## Starting design

The starting design was a 77-residue minibinder against the ATP-dependent dethiobiotin synthetase BioD from Myxococcota.

Target sequence, possibly one domain of the protein: MTRRVACVGTDTGVGKTEVVCRLLRQARARGVSMLPFKPVQSGDDDPGASDAERLCAAAGRSREDAEWIAPLRYAAPLAPGIADDPTPFLRPAVLTDGLAAPLARACAAQRELLARHDPAWLLVELAGGLWVPMPGGSWQPSWITALADDVIVIARAGLGTINHCLLTIDALRALGLEPRGVILCECVAPDPSNEHNAAVIAAARAIPVVGTLHHRRDDDDLLTPLLRALA

Starting binder: SQAEDQRDIREFVEEQGGRLERKARRYPPGSPRAQALRRAARDLRSAFRRLDRDYNDPANQREYSRAFLEAMRQLAR

In silico complex, binder last:
Amino acid sequence: MTRRVACVGTDTGVGKTEVVCRLLRQARARGVSMLPFKPVQSGDDDPGASDAERLCAAAGRSREDAEWIAPLRYAAPLAPGIADDPTPFLRPAVLTDGLAAPLARACAAQRELLARHDPAWLLVELAGGLWVPMPGGSWQPSWITALADDVIVIARAGLGTINHCLLTIDALRALGLEPRGVILCECVAPDPSNEHNAAVIAAARAIPVVGTLHHRRDDDDLLTPLLRALA
Amino acid sequence: SQAEDQRDIREFVEEQGGRLERKARRYPPGSPRAQALRRAARDLRSAFRRLDRDYNDPANQREYSRAFLEAMRQLAR
């Protein structure tokens, strides 16, 4: 049975796609059966450069699989639920038809992807941070619950990451979505302020920081420690 | 379309209802935890049946929304 792992960012732009692509490439090189799933994507898609296409390429999958790998796409560069219809978030008493319909469609696409390929692992890349408005008027934690079995946190290595990680971990725990570990990403060149962040996060919340994707390095092994943390 | 949405939601309800029932079997029969999980499954299915009969009724949408959120909460715990 496929293990589905939600990759939850502490914010937008923290390096989720870079980390997931690295994991997919390492899995492919080592014969570990692993596929991506990006349930919702918003913003401009440049052919060959979209997150969905980067994920497919990293997994060694053709664009024909992109329909099930990335089933819901919204052109506007907004939070997906806002791009879809902001009304449920502005006026919660005004329900739209199909509150669960976009999530149900994402679940159907995931079922089809799994039926076609039966991977050992599925990396579910979420949008932005944790509390994201999602299509149909729900919030992203419901999507994590429906689409994944385990959760990991992906965060930038610097720029206030201790605060962002602790807030995200605390919110996940309050929801019952215990995170199994943290992966840090050096989105920019590191400075001395990065030196202790992993150790502080780990100590403050009793959670492993299982790896760091270093700036412009291609030899970081993220897969081994991740799979060990998920065992 | 509305028909496609209703079909997808029906499959979602069947899937999540099954997950709730399987999770309930991890606990002693009659325990508060097992009862809460089975109640969430029943409520989700019941709310969907009403929504499926009259999809555009705001009361049915609101009731389904409540049952949906409770089902997700129970699966997360």

All structures and binding outcomes here were computed, and none was measured.

The binder lay against the target with helices 1 and 3. On helix 1, I9 and F12 covered a nonpolar helical patch (target A100, A101, L103, A104 and C107). Binder D5 formed a salt bridge with target R105, as did E11 and E15 with target R111. Helix 3 stretched from target L95 and D97, past S142 and T145, to L177. This design was the current lead until a mutant outranked it, and only mutations that did so were carried forward.

## Mutant 1: E11Q

Relative to the current lead, E11Q made the predicted interaction weaker. On helix 1, E11 had formed a salt bridge with target R111. Glutamine still lay against that arginine and hydrogen-bonded to it, suggesting that the charge itself mattered. Helix 3 also lost contacts with target T145 and L177.

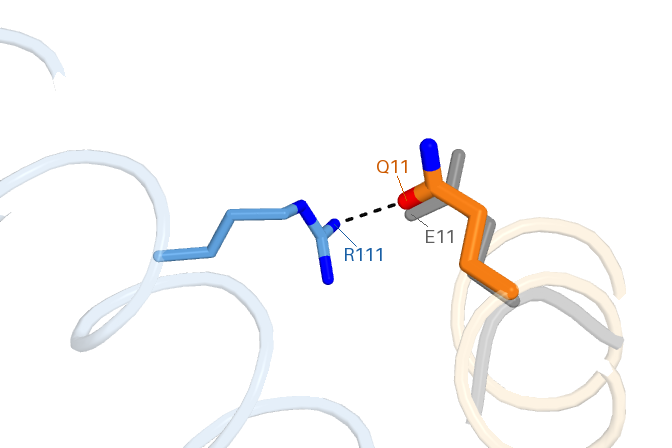
E11Q beside target R111, with the old side chain in gray, the new one in orange and the target in blue. Each close-up shows one of several predicted models, with close polar atoms joined by dashes; some don't hold up in repeat predictions, and the text doesn't count them.

## Mutant 2: Q16S

Q16S severely impaired predicted binding. On helix 1, Q16 had only grazed target A146, yet with the shorter serine the binder could not be placed reliably. So light a contact did not explain the loss.

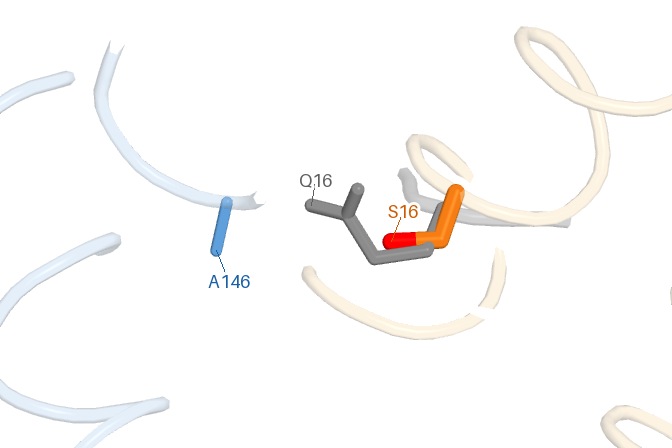
Q16S with target A146.

## Mutant 3: D8E

The computed verdict on D8E was greatly reduced binding. D8, on helix 1, had rested against target A104 and R105, and the mutant had no dependable pose. Glutamate keeps the charge but adds a methylene, so side-chain geometry may have been responsible.

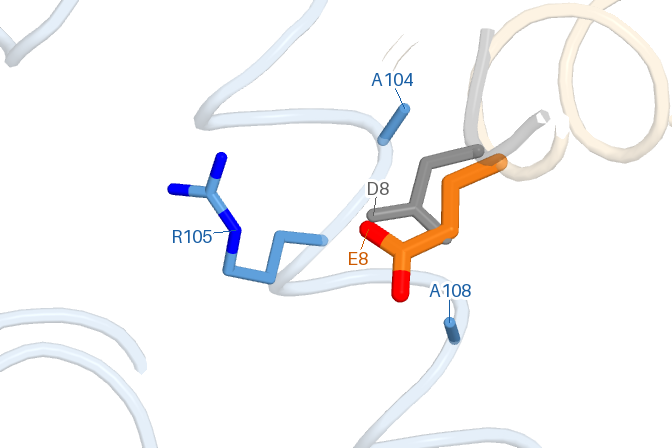
D8E with target A104, R105 and A108.

## Mutant 4: Y55Q

Under Y55Q, predicted binding was essentially unaffected. The binder's loop tyrosine had brushed target D97 and A101, whereas glutamine made no lasting contact. Binder M72 also left target T145. The ring apparently contributed little at this stage.

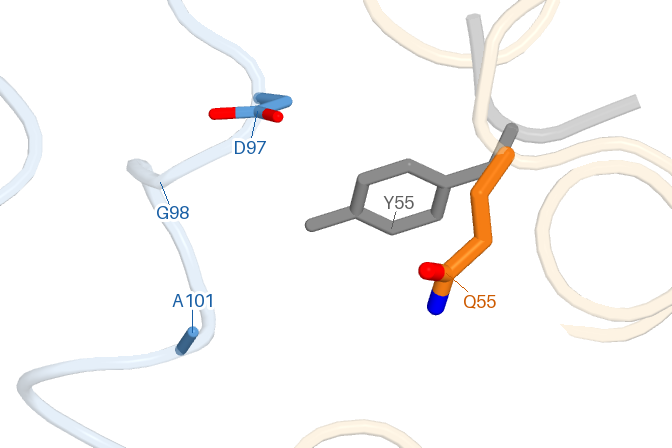
Y55Q with target D97, G98 and A101.

## Mutant 5: E15D

E15D was examined next, and modelled binding was about the same. Shortening this helix 1 acid reduced its salt bridge with target R111 to a glancing contact. That bridge seemed dispensable, perhaps because binder E11 engaged the same arginine.

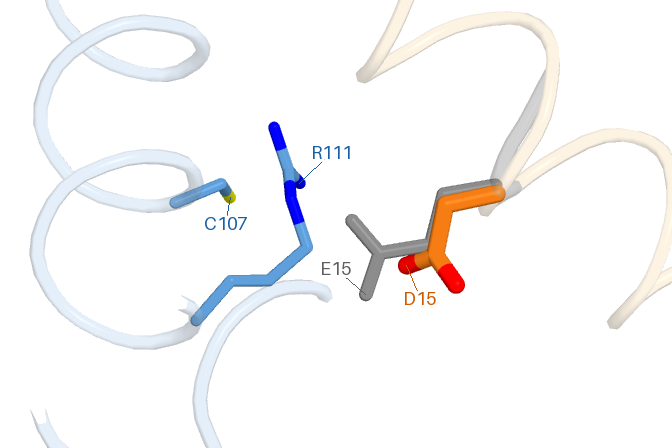
E15D with target C107 and R111.

## Mutant 6: L69F

When L69F was introduced, predicted binding declined. On helix 3, leucine had skimmed target S142. Phenylalanine instead leaned on target D97, while binder M72 lost target T145. A bulky nonpolar ring may have been a poor partner for an acidic loop residue.

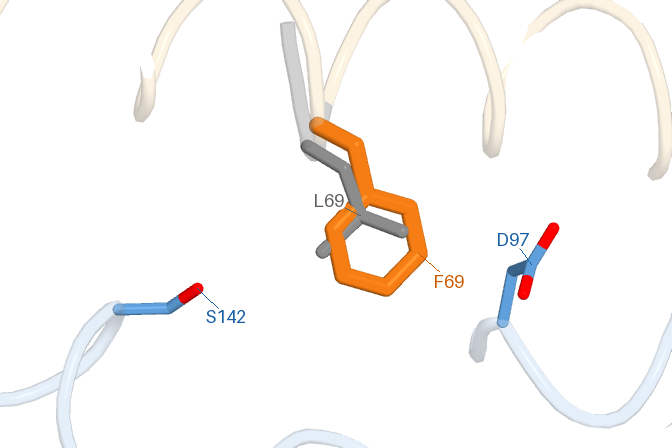
L69F with target D97 and S142.

## Mutant 7: N56H

Compared with the current lead, N56H made the predicted interaction stronger. Neither asparagine nor histidine held a consistent target contact from this binder loop, so the contacts did not explain the gain. An effect on loop shape was one possibility. The mutant became the current lead.

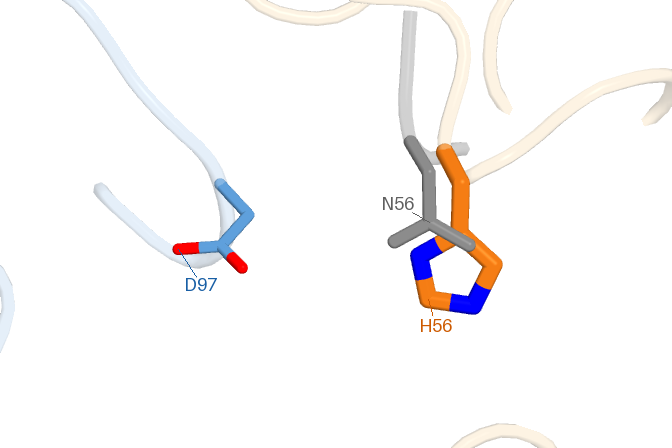
N56H with target D97.

## Mutant 8: R62I

R62I sharply impaired modelled binding. On helix 3, R62 had made only slight contact with target L95 in the current lead. Isoleucine lost it, and binder F68 parted from target A100. A shorter, beta-branched side chain may have unsettled the helix's seating.

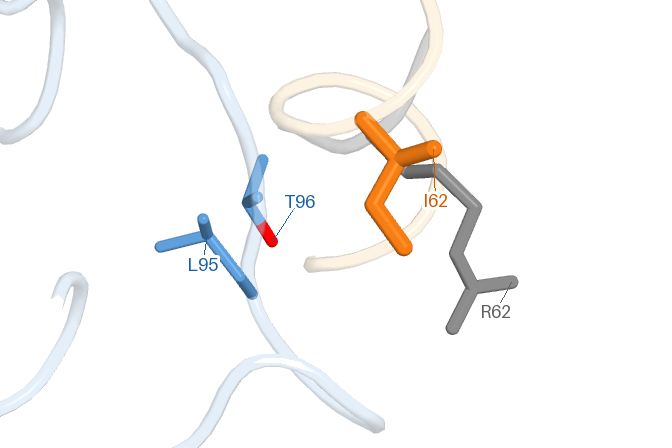
R62I with target L95 and T96.

## Mutant 9: R77Y

The verdict on R77Y was much weaker predicted binding. The binder's terminal arginine had scarcely reached target L175. Tyrosine settled against L175 and G176 and hydrogen-bonded to the target backbone at A174. However, binder F68 lost target A100 and binder A76 lost target L177, so the new attachment may have pulled helix 3 out of position.

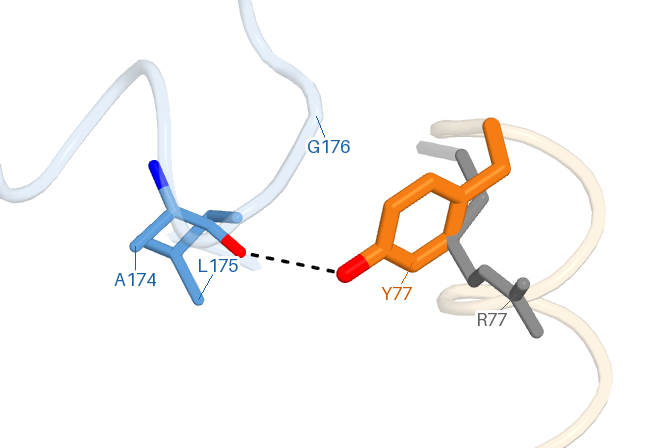
R77Y with target A174, L175 and G176.

## Mutant 10: Q16L

Under Q16L, predicted binding was far worse. Leucine might have seemed a match for target A146, which glutamine lightly touched, but no reliable complex emerged. Since serine had also failed, the position may need both glutamine's length and its polarity.

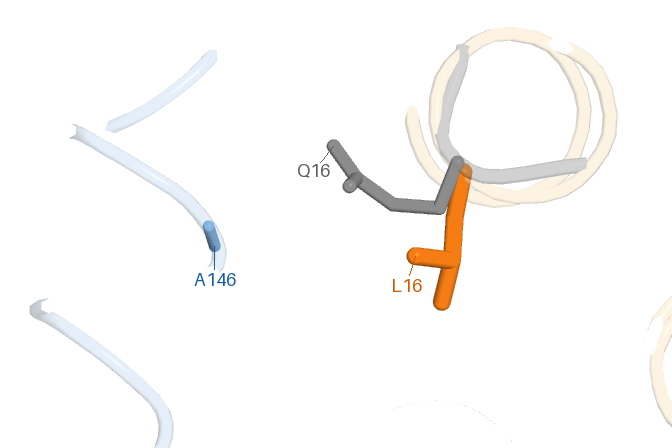
Q16L laid onto the earlier design's pose, with target A146.

## Mutant 11: E11K

E11K was tested, and computed binding was greatly diminished. Lysine replaced the salt-bridge partner of target R111 with a like charge, and the binder's placement became uncertain. Together with E11Q, this suggested that removing the negative charge was costly and reversing it more so.

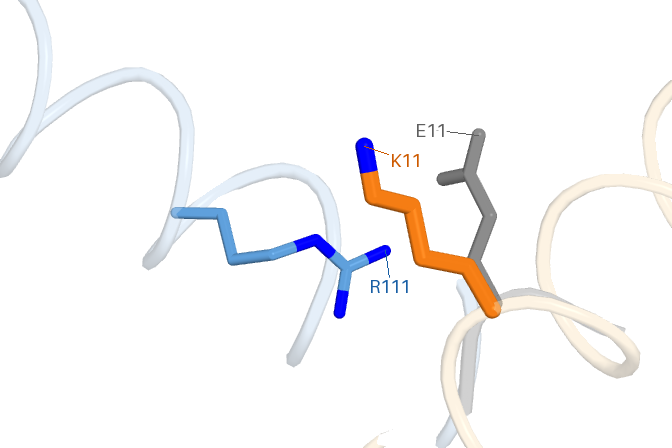
E11K with target R111.

## Mutant 12: S65R

When S65R was introduced, predicted binding improved greatly. On helix 3, serine had hardly reached target T96 and L99, whereas arginine lay against L99, plausibly using its long aliphatic stem.

Other contacts shifted too. Binder I9 regained target A100 as F68 lost it, and binder Y55 and H56 hydrogen-bonded to target D97, Y55 to its backbone. The gain may therefore have reflected better seating overall. This mutant, carrying N56H+S65R, became the current lead.

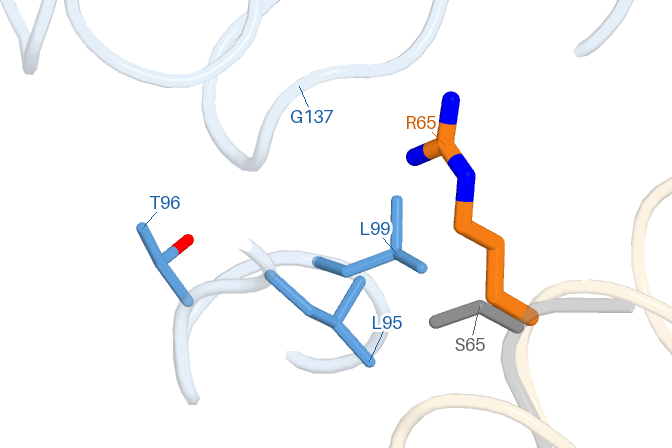
S65R with target L95, T96, L99 and G137.

## Mutant 13: M72F

Against the current lead, M72F made the modelled interaction much weaker. Both side chains covered target S142, T145 and A146 from helix 3. Elsewhere, binder Q61 and F68 gained contacts along target G98 to A100, but I9, Y55 and A76 lost interactions with target A100, D97 and L177, respectively. The rigid ring may have displaced the binder where flexible methionine had fitted.

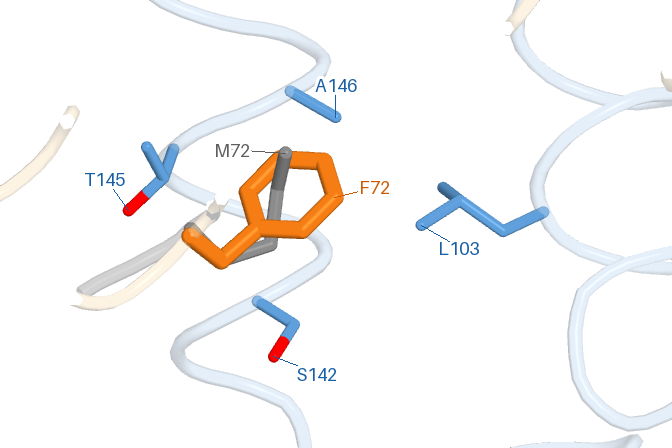
M72F with target L103, S142, T145 and A146.

## Mutant 14: F12Y

F12Y badly impaired predicted binding. On helix 1, F12 had nestled against target L103, A104 and C107, and the tyrosine mutant gave no trustworthy pose. This nonpolar site probably offered the added hydroxyl too little room or no hydrogen-bond partner.

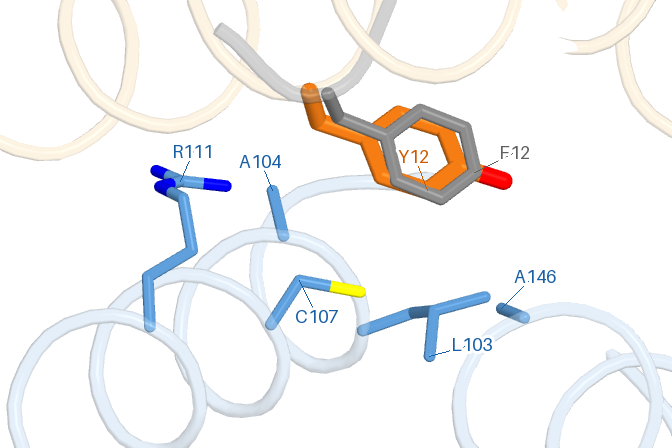
F12Y with target L103, A104, C107, R111 and A146.

## Mutant 15: D8F

The computed verdict on D8F was roughly unchanged binding. In the current lead, D8 had a salt bridge with target R105. Phenylalanine gave that up, stayed against A104 and R105, and reached A108. Binder Y55 moved its hydrogen bond from the backbone of target D97 to that of G98.

Added nonpolar contact may have offset the lost bridge. Bulk alone was thus an unlikely explanation for D8E, although that mutation was made in an earlier lead.

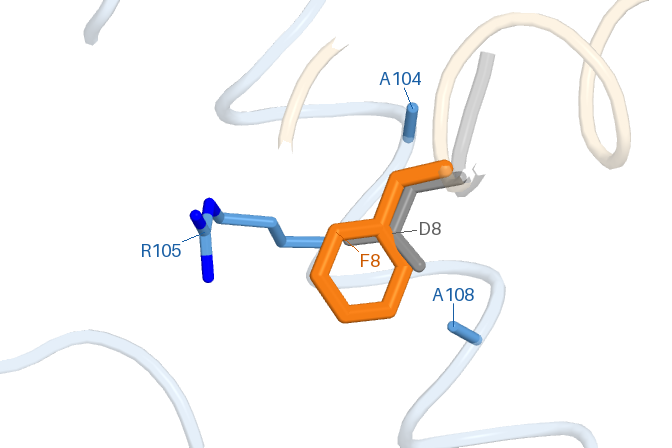
D8F with target A104, R105 and A108.

## Mutant 16: F68L

Under F68L, predicted binding was about the same. The helix 3 ring had rested on target L103 and S142, while leucine kept no stable contact. Binder I9 gained target A104, perhaps compensating. Binder Y55 lost its hydrogen bond to target D97, suggesting that this bond was not essential.

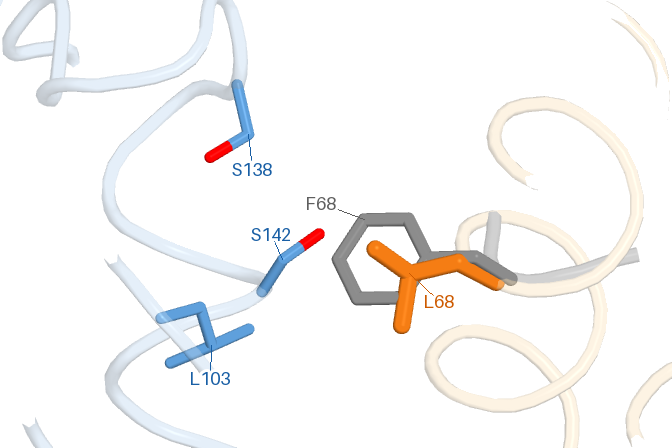
F68L with target L103, S138 and S142.

## Mutant 17: R19E

R19E was examined, and modelled binding was strongly diminished. On helix 1, R19 had hydrogen-bonded to the backbone of target T145 despite lying near the like-charged target R4. Glutamate cannot donate that bond and formed no lasting pair with R4. Binder I9, Y55 and F68 also lost interactions, although F68 gained target A100. The backbone bond apparently outweighed any repulsion.

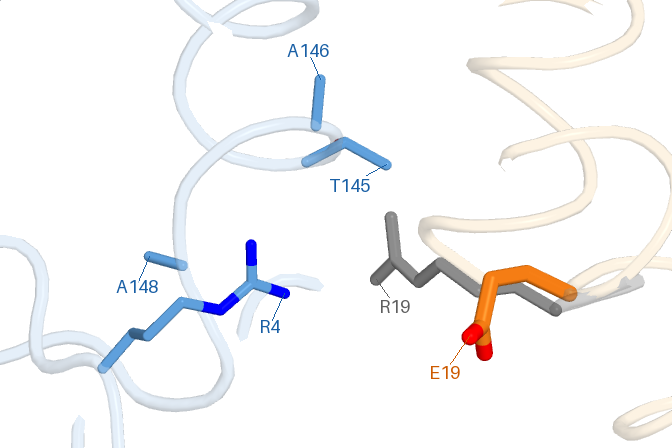
R19E with target R4, T145, A146 and A148.

## Mutant 18: R19T

When R19T was introduced, predicted binding declined steeply. Threonine made no persistent target contact, and binder Y55, F68 and M72 lost interactions with target D97, S142 and T145, respectively. Neutral and acidic replacements had both failed, pointing to arginine's reach and hydrogen bonding as the likely requirement.

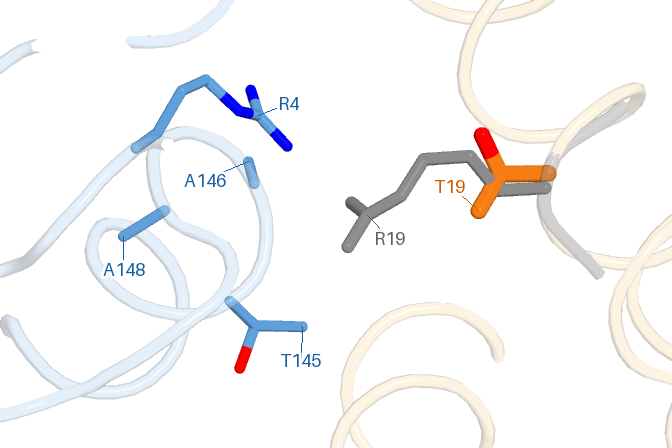
R19T with target R4, T145, A146 and A148.

## Final design

The best design was N56H+S65R, with a confidently modelled interface and far better predicted binding than the start.

Final binder: SQAEDQRDIREFVEEQGGRLERKARRYPPGSPRAQALRRAARDLRSAFRRLDRDYHDPANQREYRRAFLEAMRQLAR

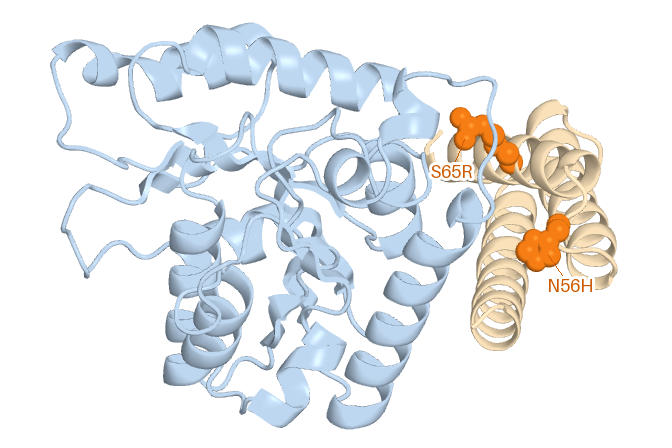
The final complex, with the target in pale blue, the binder in pale orange and the side chains changed by N56H+S65R as orange spheres.

## What this target wants

On binder helix 1, the predictions favored phenylalanine at 12 against target L103, A104 and C107, an acid at 11 facing target R111, and arginine at 19 reaching the backbone of target T145. On helix 3, they favored a long arginine at 65 over target L99 and flexible methionine at 72 against target S142, T145 and A146. Binder H56 was also preferred, and it bonded to target D97 once R65 was present. Binder Q16 and R62 were worth keeping despite their modest contacts.

Binder positions 8, 15, 55 and 68 each tolerated a substitution without gain, though glutamate at 8 fared badly. The predictions argued against a hydroxyl on the ring at 12, removing or reversing the charge at 11 or 19, and aromatic replacements at 69, 72 or 77, where new contacts came at the expense of existing ones.